A methionine lying among acidic side chains is the most distinctive residue of this site on an HMA domain-containing protein from Bacteroidia.

The target sequence, which may be just one domain of the protein: MSAATDHRQIKVSGNCEMCKDRIETAAKSVSGVASAEWSSETKMLHVQFDGAKTNSDAIQKAIAKVGHDTEKYKATDAVYKELPECCLYRK

The starting design, a 91-residue minibinder: SNEERARIRRLLRQARIHLAALERAMREDPDDPEVLLRAFKFLIYYRRDLARHLGEPRLVEKYERFIKRKSIPFEEIERARREVERFLEEQ

Co-folded model of the target and the binder:
């Protein structure tokens, strides 16, 4: 049923193309996510997902786990510090 | 300084992890140029940061050119992988 797709916009911290790749890969790794596109200009992640399989919280947790702060979930300091220098977004 | 030494240690740890990830991608997805390029760039960002901290400006320029490429032949990725592997063995 194609009508079960949810669309969400989620603010995600990041700086660059590597951040875009990491954020989108993490989001897409969550079962039920159909698409994910993050913009370094707006800092907004546009996701489409099957609400019967997943939700915004699960997607945000997956992104935070790889080092990128989201609206609801923050990366641990330990993971954040392991990012490449171009990806260190906390000021 | 202690902070710079700690940063170099984190960069070395991540470079070793991403070297292994690139090697895995080459074994498991040898015919997928997008997967290989992404795994390669994740490694090269960390090697570029190491080159900056270790005072290797010609290597910083080399690696920045790799980062900008939209496609890289397998042989060139493998050659660069071996160069990074050798560097890491010497650390």
């Amino acid at each position: 049923m194609s009508a079960a797709t949810d669309h969400r916009q989620i603010k995600v911290s990041g700086n660059c193309e590597m951040c875009k790749d990491r954020i989108e890969t993490a989001a897409k790794s969550v079962s039920g996510v159909a698409s994910a596109e993050w913009s370094s200009e707006t800092k907004m992640l546009h996701v489409q997902f099957d609400g019967a399989k997943t939700n915004s919280d699960a997607i945000q947790k997956a992104i935070a786990k790889v080092g990128h702060d989201t609206e609801k979930y923050k990366a641990t300091d330990a993971v954040y510090k392991e990012l490449p220098e171009c990806c260190l977004y906390r000021k | 300084s202690n902070e710079e030494r700690a940063r170099i240690r984190r960069l070395l740890r991540q470079a070793r992890i991403h070297l292994a990830a690139l090697e895995r991608a080459m074994r498991e997805d040898p015919d997928d140029p997008e997967v290989l390029l992404r795994a390669f760039k994740f490694l090269i960002y960390y090697r570029r940061d190491l080159a900056r901290h270790l005072g290797e400006p010609r290597l910083v320029e080399k690696y920045e050119r790799f980062i900008k490429r939209k496609s890289i032949p397998f042989e060139e990725i493998e050659r660069a992988r071996r160069e990074v592997e050798r560097f890491l063995e010497e650390q």

That methionine is target Met18, on a helix with Glu17, Asp21, Arg22 and Thr25. The rest of the site mainly runs from target Lys81 to Cys86. The binder's first helix meets this second stretch, while its second helix reaches both parts. All structures and effects on binding described here come from computation rather than experiment. Each step makes one or two replacements in the current lead, which at first is the starting design.

## Step 1: Arg7 to Ile

The Arg7 to Ile variant is predicted to bind the target worse. On the binder's first helix, Arg7 hydrogen-bonds to the backbone of target Lys81 and Leu83 and forms a salt bridge with Glu85. Ile is short and nonpolar, and only grazes that glutamate. Binder Arg10 also stops packing against target Lys81, so the damage seems to spread along the helix. Arg7 stays.

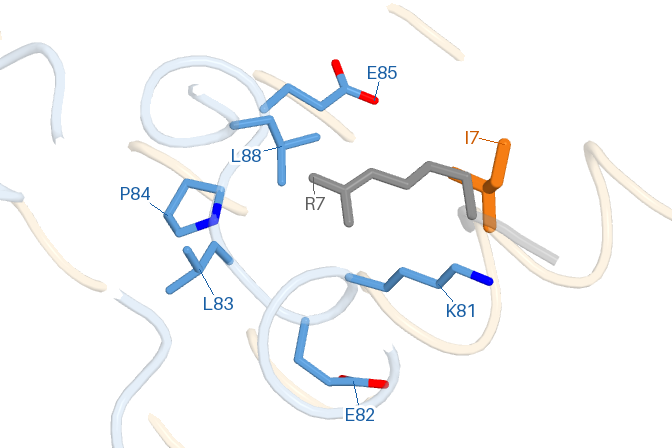
Arg7 to Ile, with the old side chain in gray, the new one in orange, and target residues including Lys81, Leu83 and Glu85 in blue. The close-ups each come from a single predicted structure, whose polar contacts are dashed; a bond that most other predictions lack is treated as absent in the text.

## Step 2: Tyr45 to His

Introduce Tyr45 to His and you get essentially no shift in predicted binding. Tyr45, on the binder's second helix, rests against target Met18, Pro84 and Cys86. The smaller His ring keeps Met18 and Pro84 but loses Cys86, which suggests the cysteine contact is dispensable. With nothing gained, the current lead keeps Tyr.

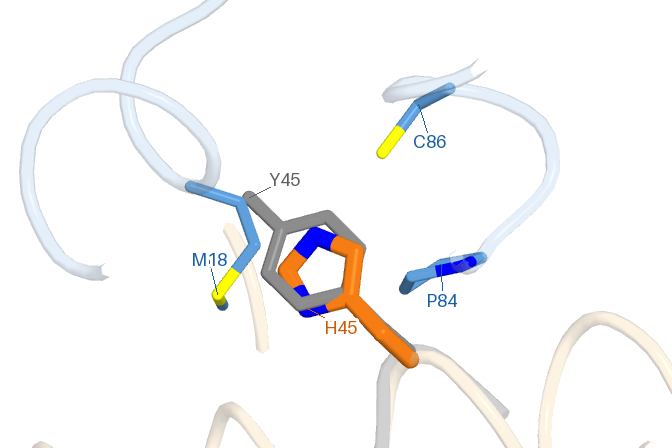
Tyr45 to His beside target Met18, Pro84 and Cys86.

## Step 3: Arg52 to Ser

Once Arg52 is changed to Ser, the modelled interaction is about as strong as in the current lead. This second-helix arginine forms a salt bridge with target Glu85, whereas Ser makes no lasting contact. The bridge apparently adds little, perhaps because that glutamate has other partners, including binder Arg7. The replacement is not carried forward.

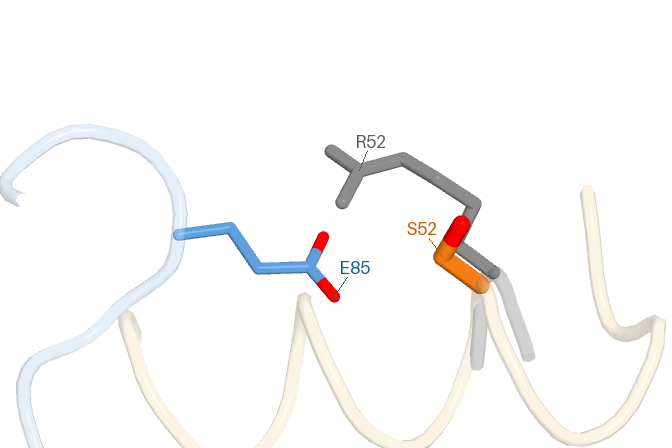
Arg52 to Ser near target Glu85.

## Step 4: Asp49 to Ala

For the Asp49 to Ala variant, the computed interface is weaker. Asp49, on the binder's second helix, lies against target Glu85 and hydrogen-bonds to its backbone, although both residues are negatively charged. Ala removes the repulsion but holds no steady contact, and the binder settles into a different position. The backbone bond seems worth the charge penalty, and Asp49 stays.

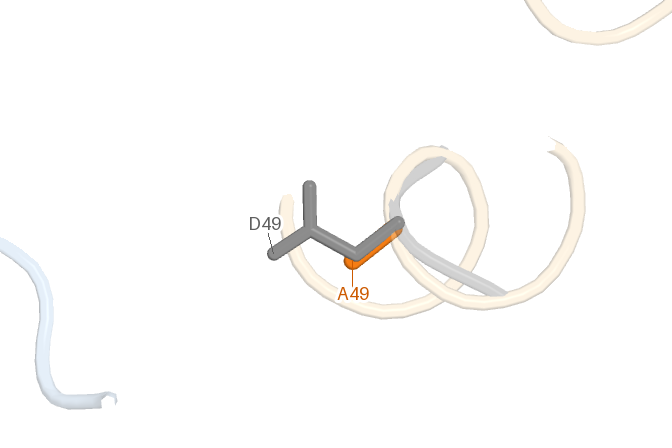
Asp49 to Ala, with the old binder laid onto the new pose and no target residue close enough to draw.

## Step 5: Gln14 to His

The Gln14 to His variant is expected to lose a great deal of affinity. Gln14, on the binder's first helix, packs against target Glu82 and hydrogen-bonds to it. With His, the binder cannot be placed reliably. His can donate hydrogen bonds too, but its rigid ring may not reach where the flexible amide does. Gln14 is kept.

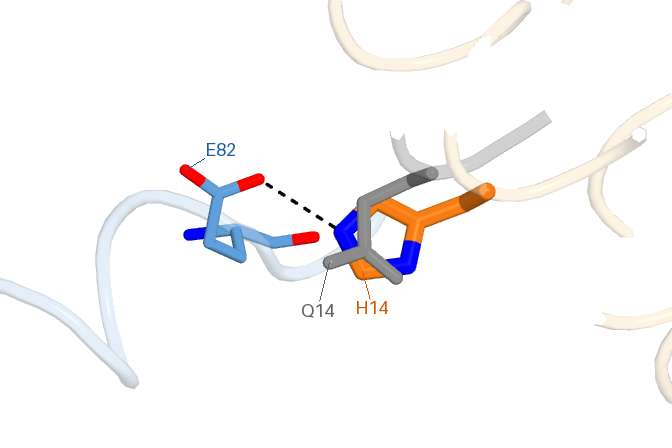
Gln14 to His next to target Glu82.

## Step 6: Phe42 to Val

Should Phe42 to Val be adopted, the target is predicted to be held far more weakly. The Phe ring extends from the binder's second helix to cover target Met18 and Asp21. The Val variant has no well-defined binding mode, plausibly because a short, branched side chain cannot span that gap. The current lead is unchanged.

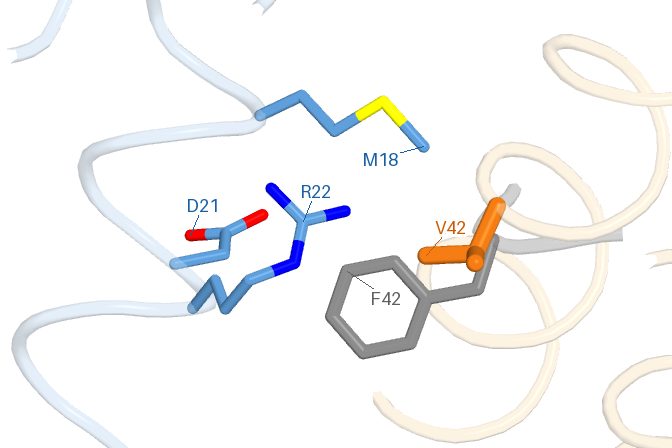
Phe42 to Val facing target Met18, Asp21 and Arg22.

## Step 7: Arg13 to Asn

The Arg13 to Asn variant binds the target worse, according to the prediction. Arg13 reaches from the binder's first helix to form a salt bridge with target Glu82. Asn is neutral and shorter, so it probably cannot stand in, though the variant's placement is too uncertain to read contacts from. Arg13 stays.

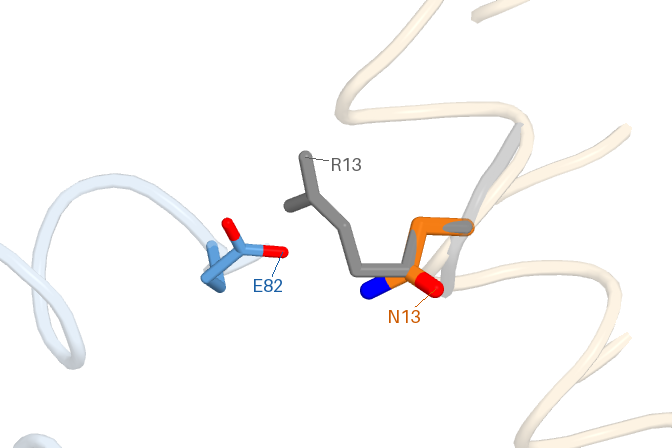
Arg13 to Asn near target Glu82, with the variant laid onto the earlier design's pose.

## Step 8: Leu11 to Ala and Gln14 to Leu

Introduce Leu11 to Ala together with Gln14 to Leu and you get a steep decline in predicted binding. On the binder's first helix, Leu11 only brushes target Glu85, while Gln14 hydrogen-bonds to Glu82, which a Leu side chain cannot do. No dependable complex emerges. Losing the amide would fit step 5, but the smaller residue at 11 could also contribute. Both replacements are dropped.

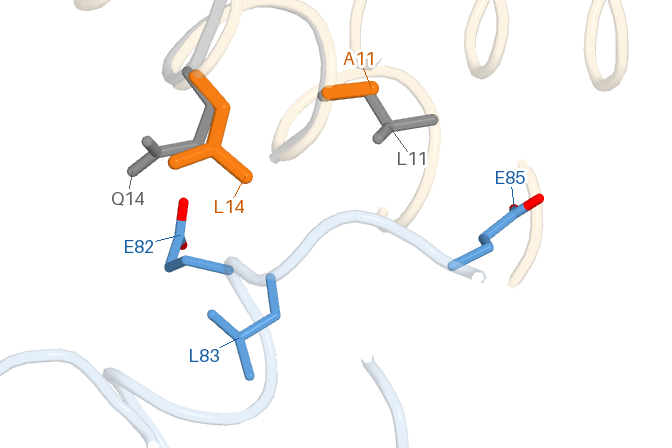
Leu11 to Ala and Gln14 to Leu, laid onto the earlier design's pose, with target Glu82, Leu83 and Glu85.

## Step 9: Arg7 to Met

Once Arg7 becomes Met, the modelled interaction is severely undermined. Met is long and flexible, but lacks the charged group that engages target Glu85 and the backbone of Lys81 and Leu83. The variant finds no convincing position on the target. Together with the Ile result, this suggests that the polar tip of Arg is what counts, although the contacts do not explain why Met fares worse than Ile. Arg7 is retained.

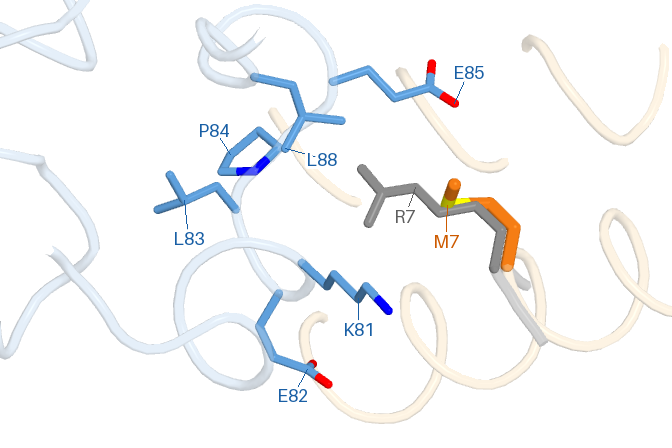
Arg7 to Met beside target Lys81 through Glu85 and Leu88.

## Step 10: Phe42 to Tyr and Tyr45 to Ile

Should Phe42 to Tyr and Tyr45 to Ile both be adopted, the target is expected to be held much more tightly. Tyr42 preserves the ring's packing against target Met18 and Asp21, and its hydroxyl allows a new hydrogen bond to Asp21. Ile45 touches target Met18, Pro84 and Cys86, just as Tyr did.

Binder Arg38, itself unchanged, now joins in, packing and forming a salt bridge with target Asp21 and hydrogen-bonding to Thr25. This polar network is a plausible source of the gain, but neither replacement is tested alone, so neither gets sole credit. The double variant becomes the current lead.

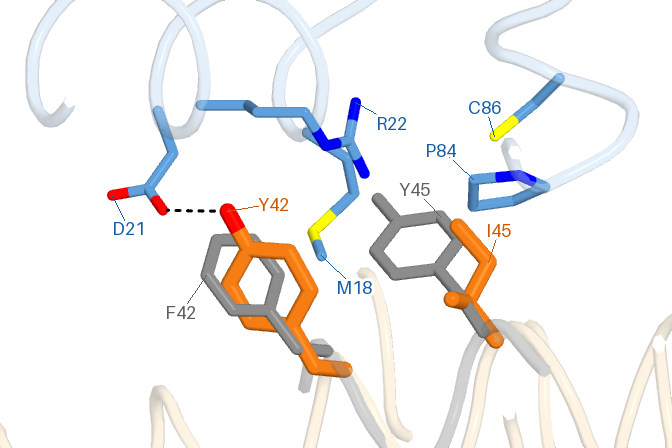
Phe42 to Tyr and Tyr45 to Ile with target Met18, Asp21, Arg22, Pro84 and Cys86.

## Step 11: Tyr46 to Trp

The Tyr46 to Trp variant is predicted to lose much of its affinity. Tyr46, on the binder's second helix, hydrogen-bonds to the backbone of target Glu82 and nestles against Leu83 and Pro84. Trp leaves the binding arrangement unresolved. Its ring system is bulkier and puts its hydrogen-bond donor elsewhere, which likely spoils a close fit. Tyr46 stays.

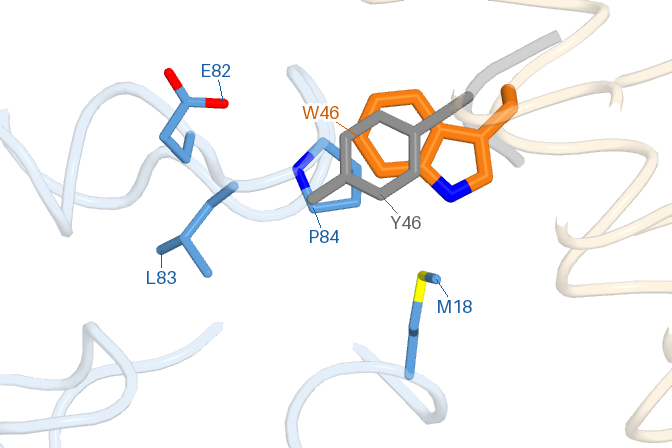
Tyr46 to Trp among target Met18, Glu82, Leu83 and Pro84.

## Step 12: Ile45 to Val

For the Ile45 to Val variant, the computed interface is stronger. Val, one carbon smaller, still sits against target Met18 and Pro84 but lets go of Cys86, which again looks dispensable. The contacts alone do not explain the gain, though a compact side chain may let the helix seat more comfortably. Val45 goes into the current lead.

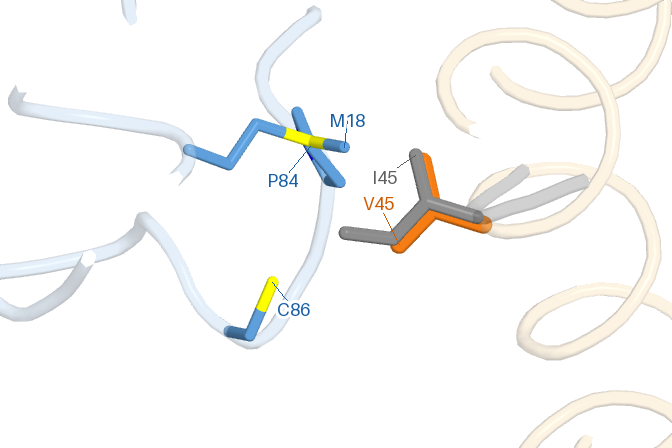
Ile45 to Val beside target Met18, Pro84 and Cys86.

## Step 13: Asp49 to Ser

The Asp49 to Ser variant is expected to bind the target far worse. Asp49 still bonds to the backbone of target Glu85 in the current lead, and with Ser there is no trustworthy placement. A hydroxyl can accept a hydrogen bond, but Ser may be too short, or too weak an acceptor, to replace the carboxylate. Asp49 is kept.

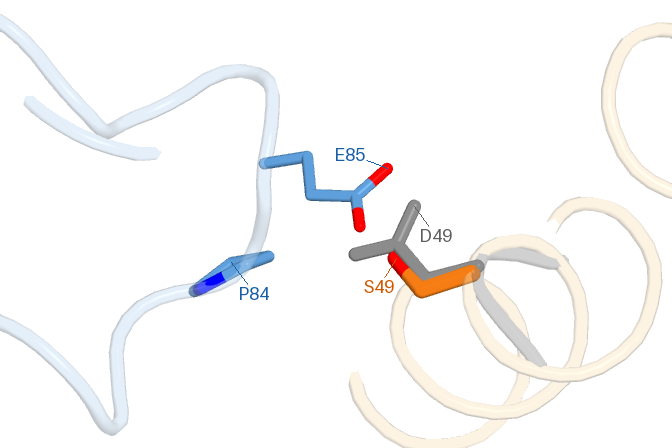
Asp49 to Ser near target Pro84 and Glu85, with the variant laid onto the earlier design's pose.

## Step 14: Tyr46 to Ile and His53 to Asn

Introduce Tyr46 to Ile along with His53 to Asn and predicted binding falls sharply. How this variant would dock is unclear. Ile has neither the ring that lies on target Leu83 and Pro84 nor the hydroxyl that reaches the Glu82 backbone. Binder His53, further along the second helix, only skims target Glu85 in the current lead. That makes position 46 the likelier cause, though the pair cannot be separated here. Neither replacement is kept.

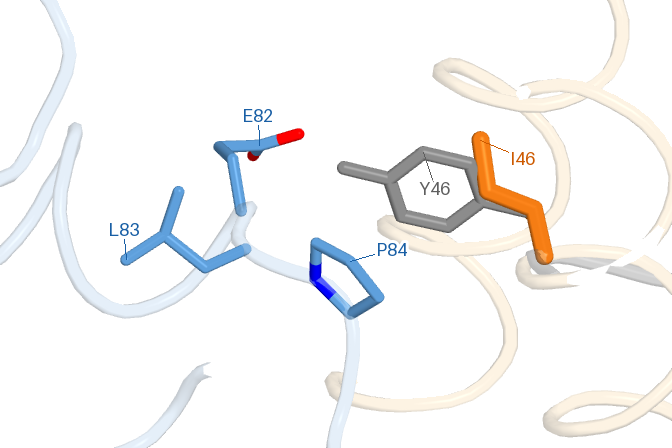
Tyr46 to Ile, laid onto the earlier design's pose, with target Glu82, Leu83 and Pro84.

## Step 15: Lys41 to Trp

Once Lys41 is changed to Trp, the modelled interaction is strengthened. Lys41, on the binder's second helix, hardly reaches target Met18, whereas Trp lies across Glu17, Met18 and Asp21. Covering the methionine and the carbon stems of its acidic neighbours seems more useful than a positive charge that forms no salt bridge. Trp41 joins the current lead.

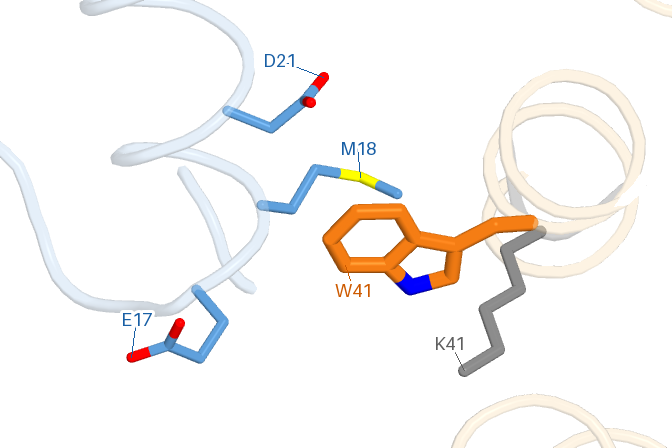
Lys41 to Trp facing target Glu17, Met18 and Asp21.

## Step 16: Tyr42 to Met

Should Tyr42 to Met be adopted, the predicted hold on the target is far weaker. Tyr's packing and its hydrogen bond to target Asp21 give way to glancing contact with Met18 and Arg22. Binder Arg38 also loses its packing against target Asp21 and its bond to Thr25, and binder Trp41 comes off target Glu17. The ring appears to organize this whole patch, so hydrophobic character alone is probably not enough. Tyr42 stays.

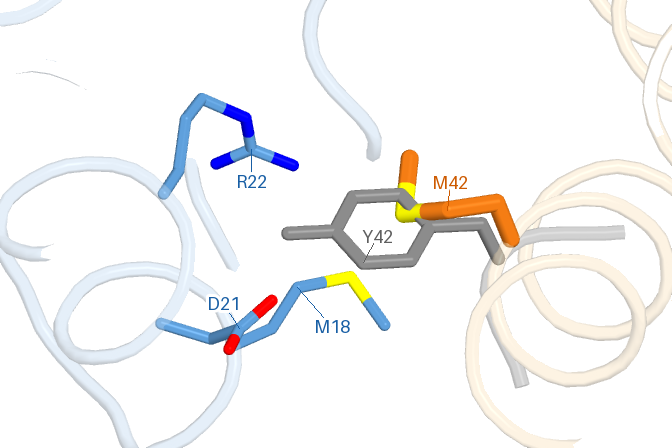
Tyr42 to Met with target Met18, Asp21 and Arg22.

## Step 17: Arg38 to Pro and Arg52 to Gln

The variant combining Arg38 to Pro with Arg52 to Gln is expected to suffer a large loss of affinity. It gives up the charges that pair with target Asp21 and Glu85, respectively, and yields no reliable complex. Pro also lacks a donor for target Thr25 and may distort the binder's second helix. Since Ser is tolerated at 52 in step 3, Pro is the stronger suspect, although it is not tested alone. Both replacements are discarded.

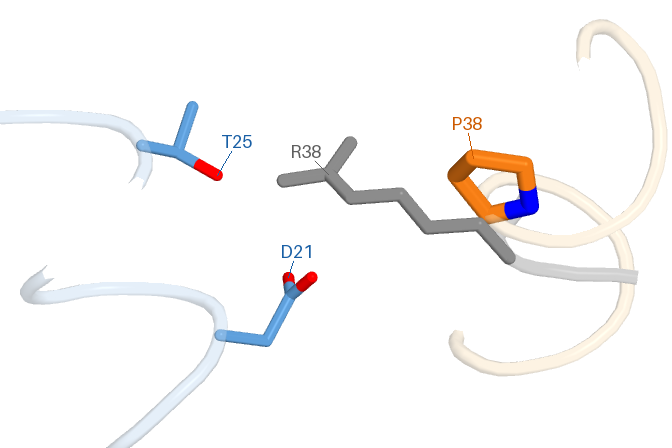
Arg38 to Pro near target Asp21 and Thr25, with the variant laid onto the earlier design's pose.

## Step 18: Asp49 to Asn

For the Asp49 to Asn variant, computed binding is far worse. Asn nearly matches Asp in shape and removes the like charge beside target Glu85, yet the binder's position becomes uncertain. With Ala and Ser also losing ground, the likeliest reading is that the target backbone here prefers a carboxylate as its hydrogen-bond partner. Asp49 remains.

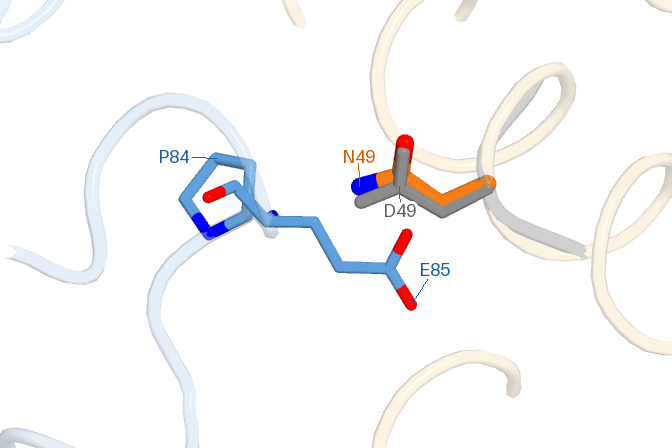
Asp49 to Asn, laid onto the earlier design's pose, with target Pro84 and Glu85.

## The resulting design

The best design overall is the one from step 15, predicted to bind far better than the start and modelled with a confident interface. Its net replacements are Lys41 to Trp, Phe42 to Tyr and Tyr45 to Val.

Its sequence: SNEERARIRRLLRQARIHLAALERAMREDPDDPEVLLRAFWYLIVYRRDLARHLGEPRLVEKYERFIKRKSIPFEEIERARREVERFLEEQ

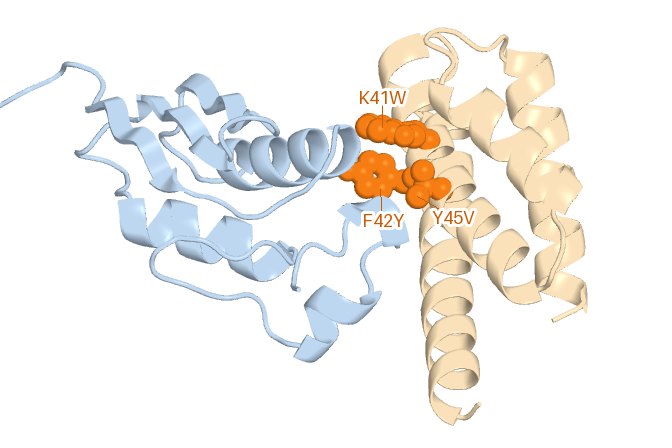
The whole final complex, with the target in pale blue, the binder in pale orange, and the side chains that differ from the start as orange spheres.

Along target Lys81 to Glu85, the predictions favor precise polar contacts, many of them to the backbone. Binder Arg7, Tyr46 and Asp49 supply backbone bonds, as does Arg10, which is never varied, while Arg13 and Gln14 engage target Glu82. Around target Met18 and Asp21, they favor broad aromatic cover from binder Trp41 and Tyr42, supported by Arg38, with a compact hydrophobic residue such as Val at 45. Contact with target Cys86 and the salt bridge from binder Arg52 look optional.

On the binder, the predictions argue against nonpolar side chains at 7, shortening and neutralizing Arg13, giving up the amide at 14 or the ring at 42, and exchanging Tyr46 for a bulkier aromatic. They also argue against neutralizing Asp49, however awkward it looks next to a target glutamate.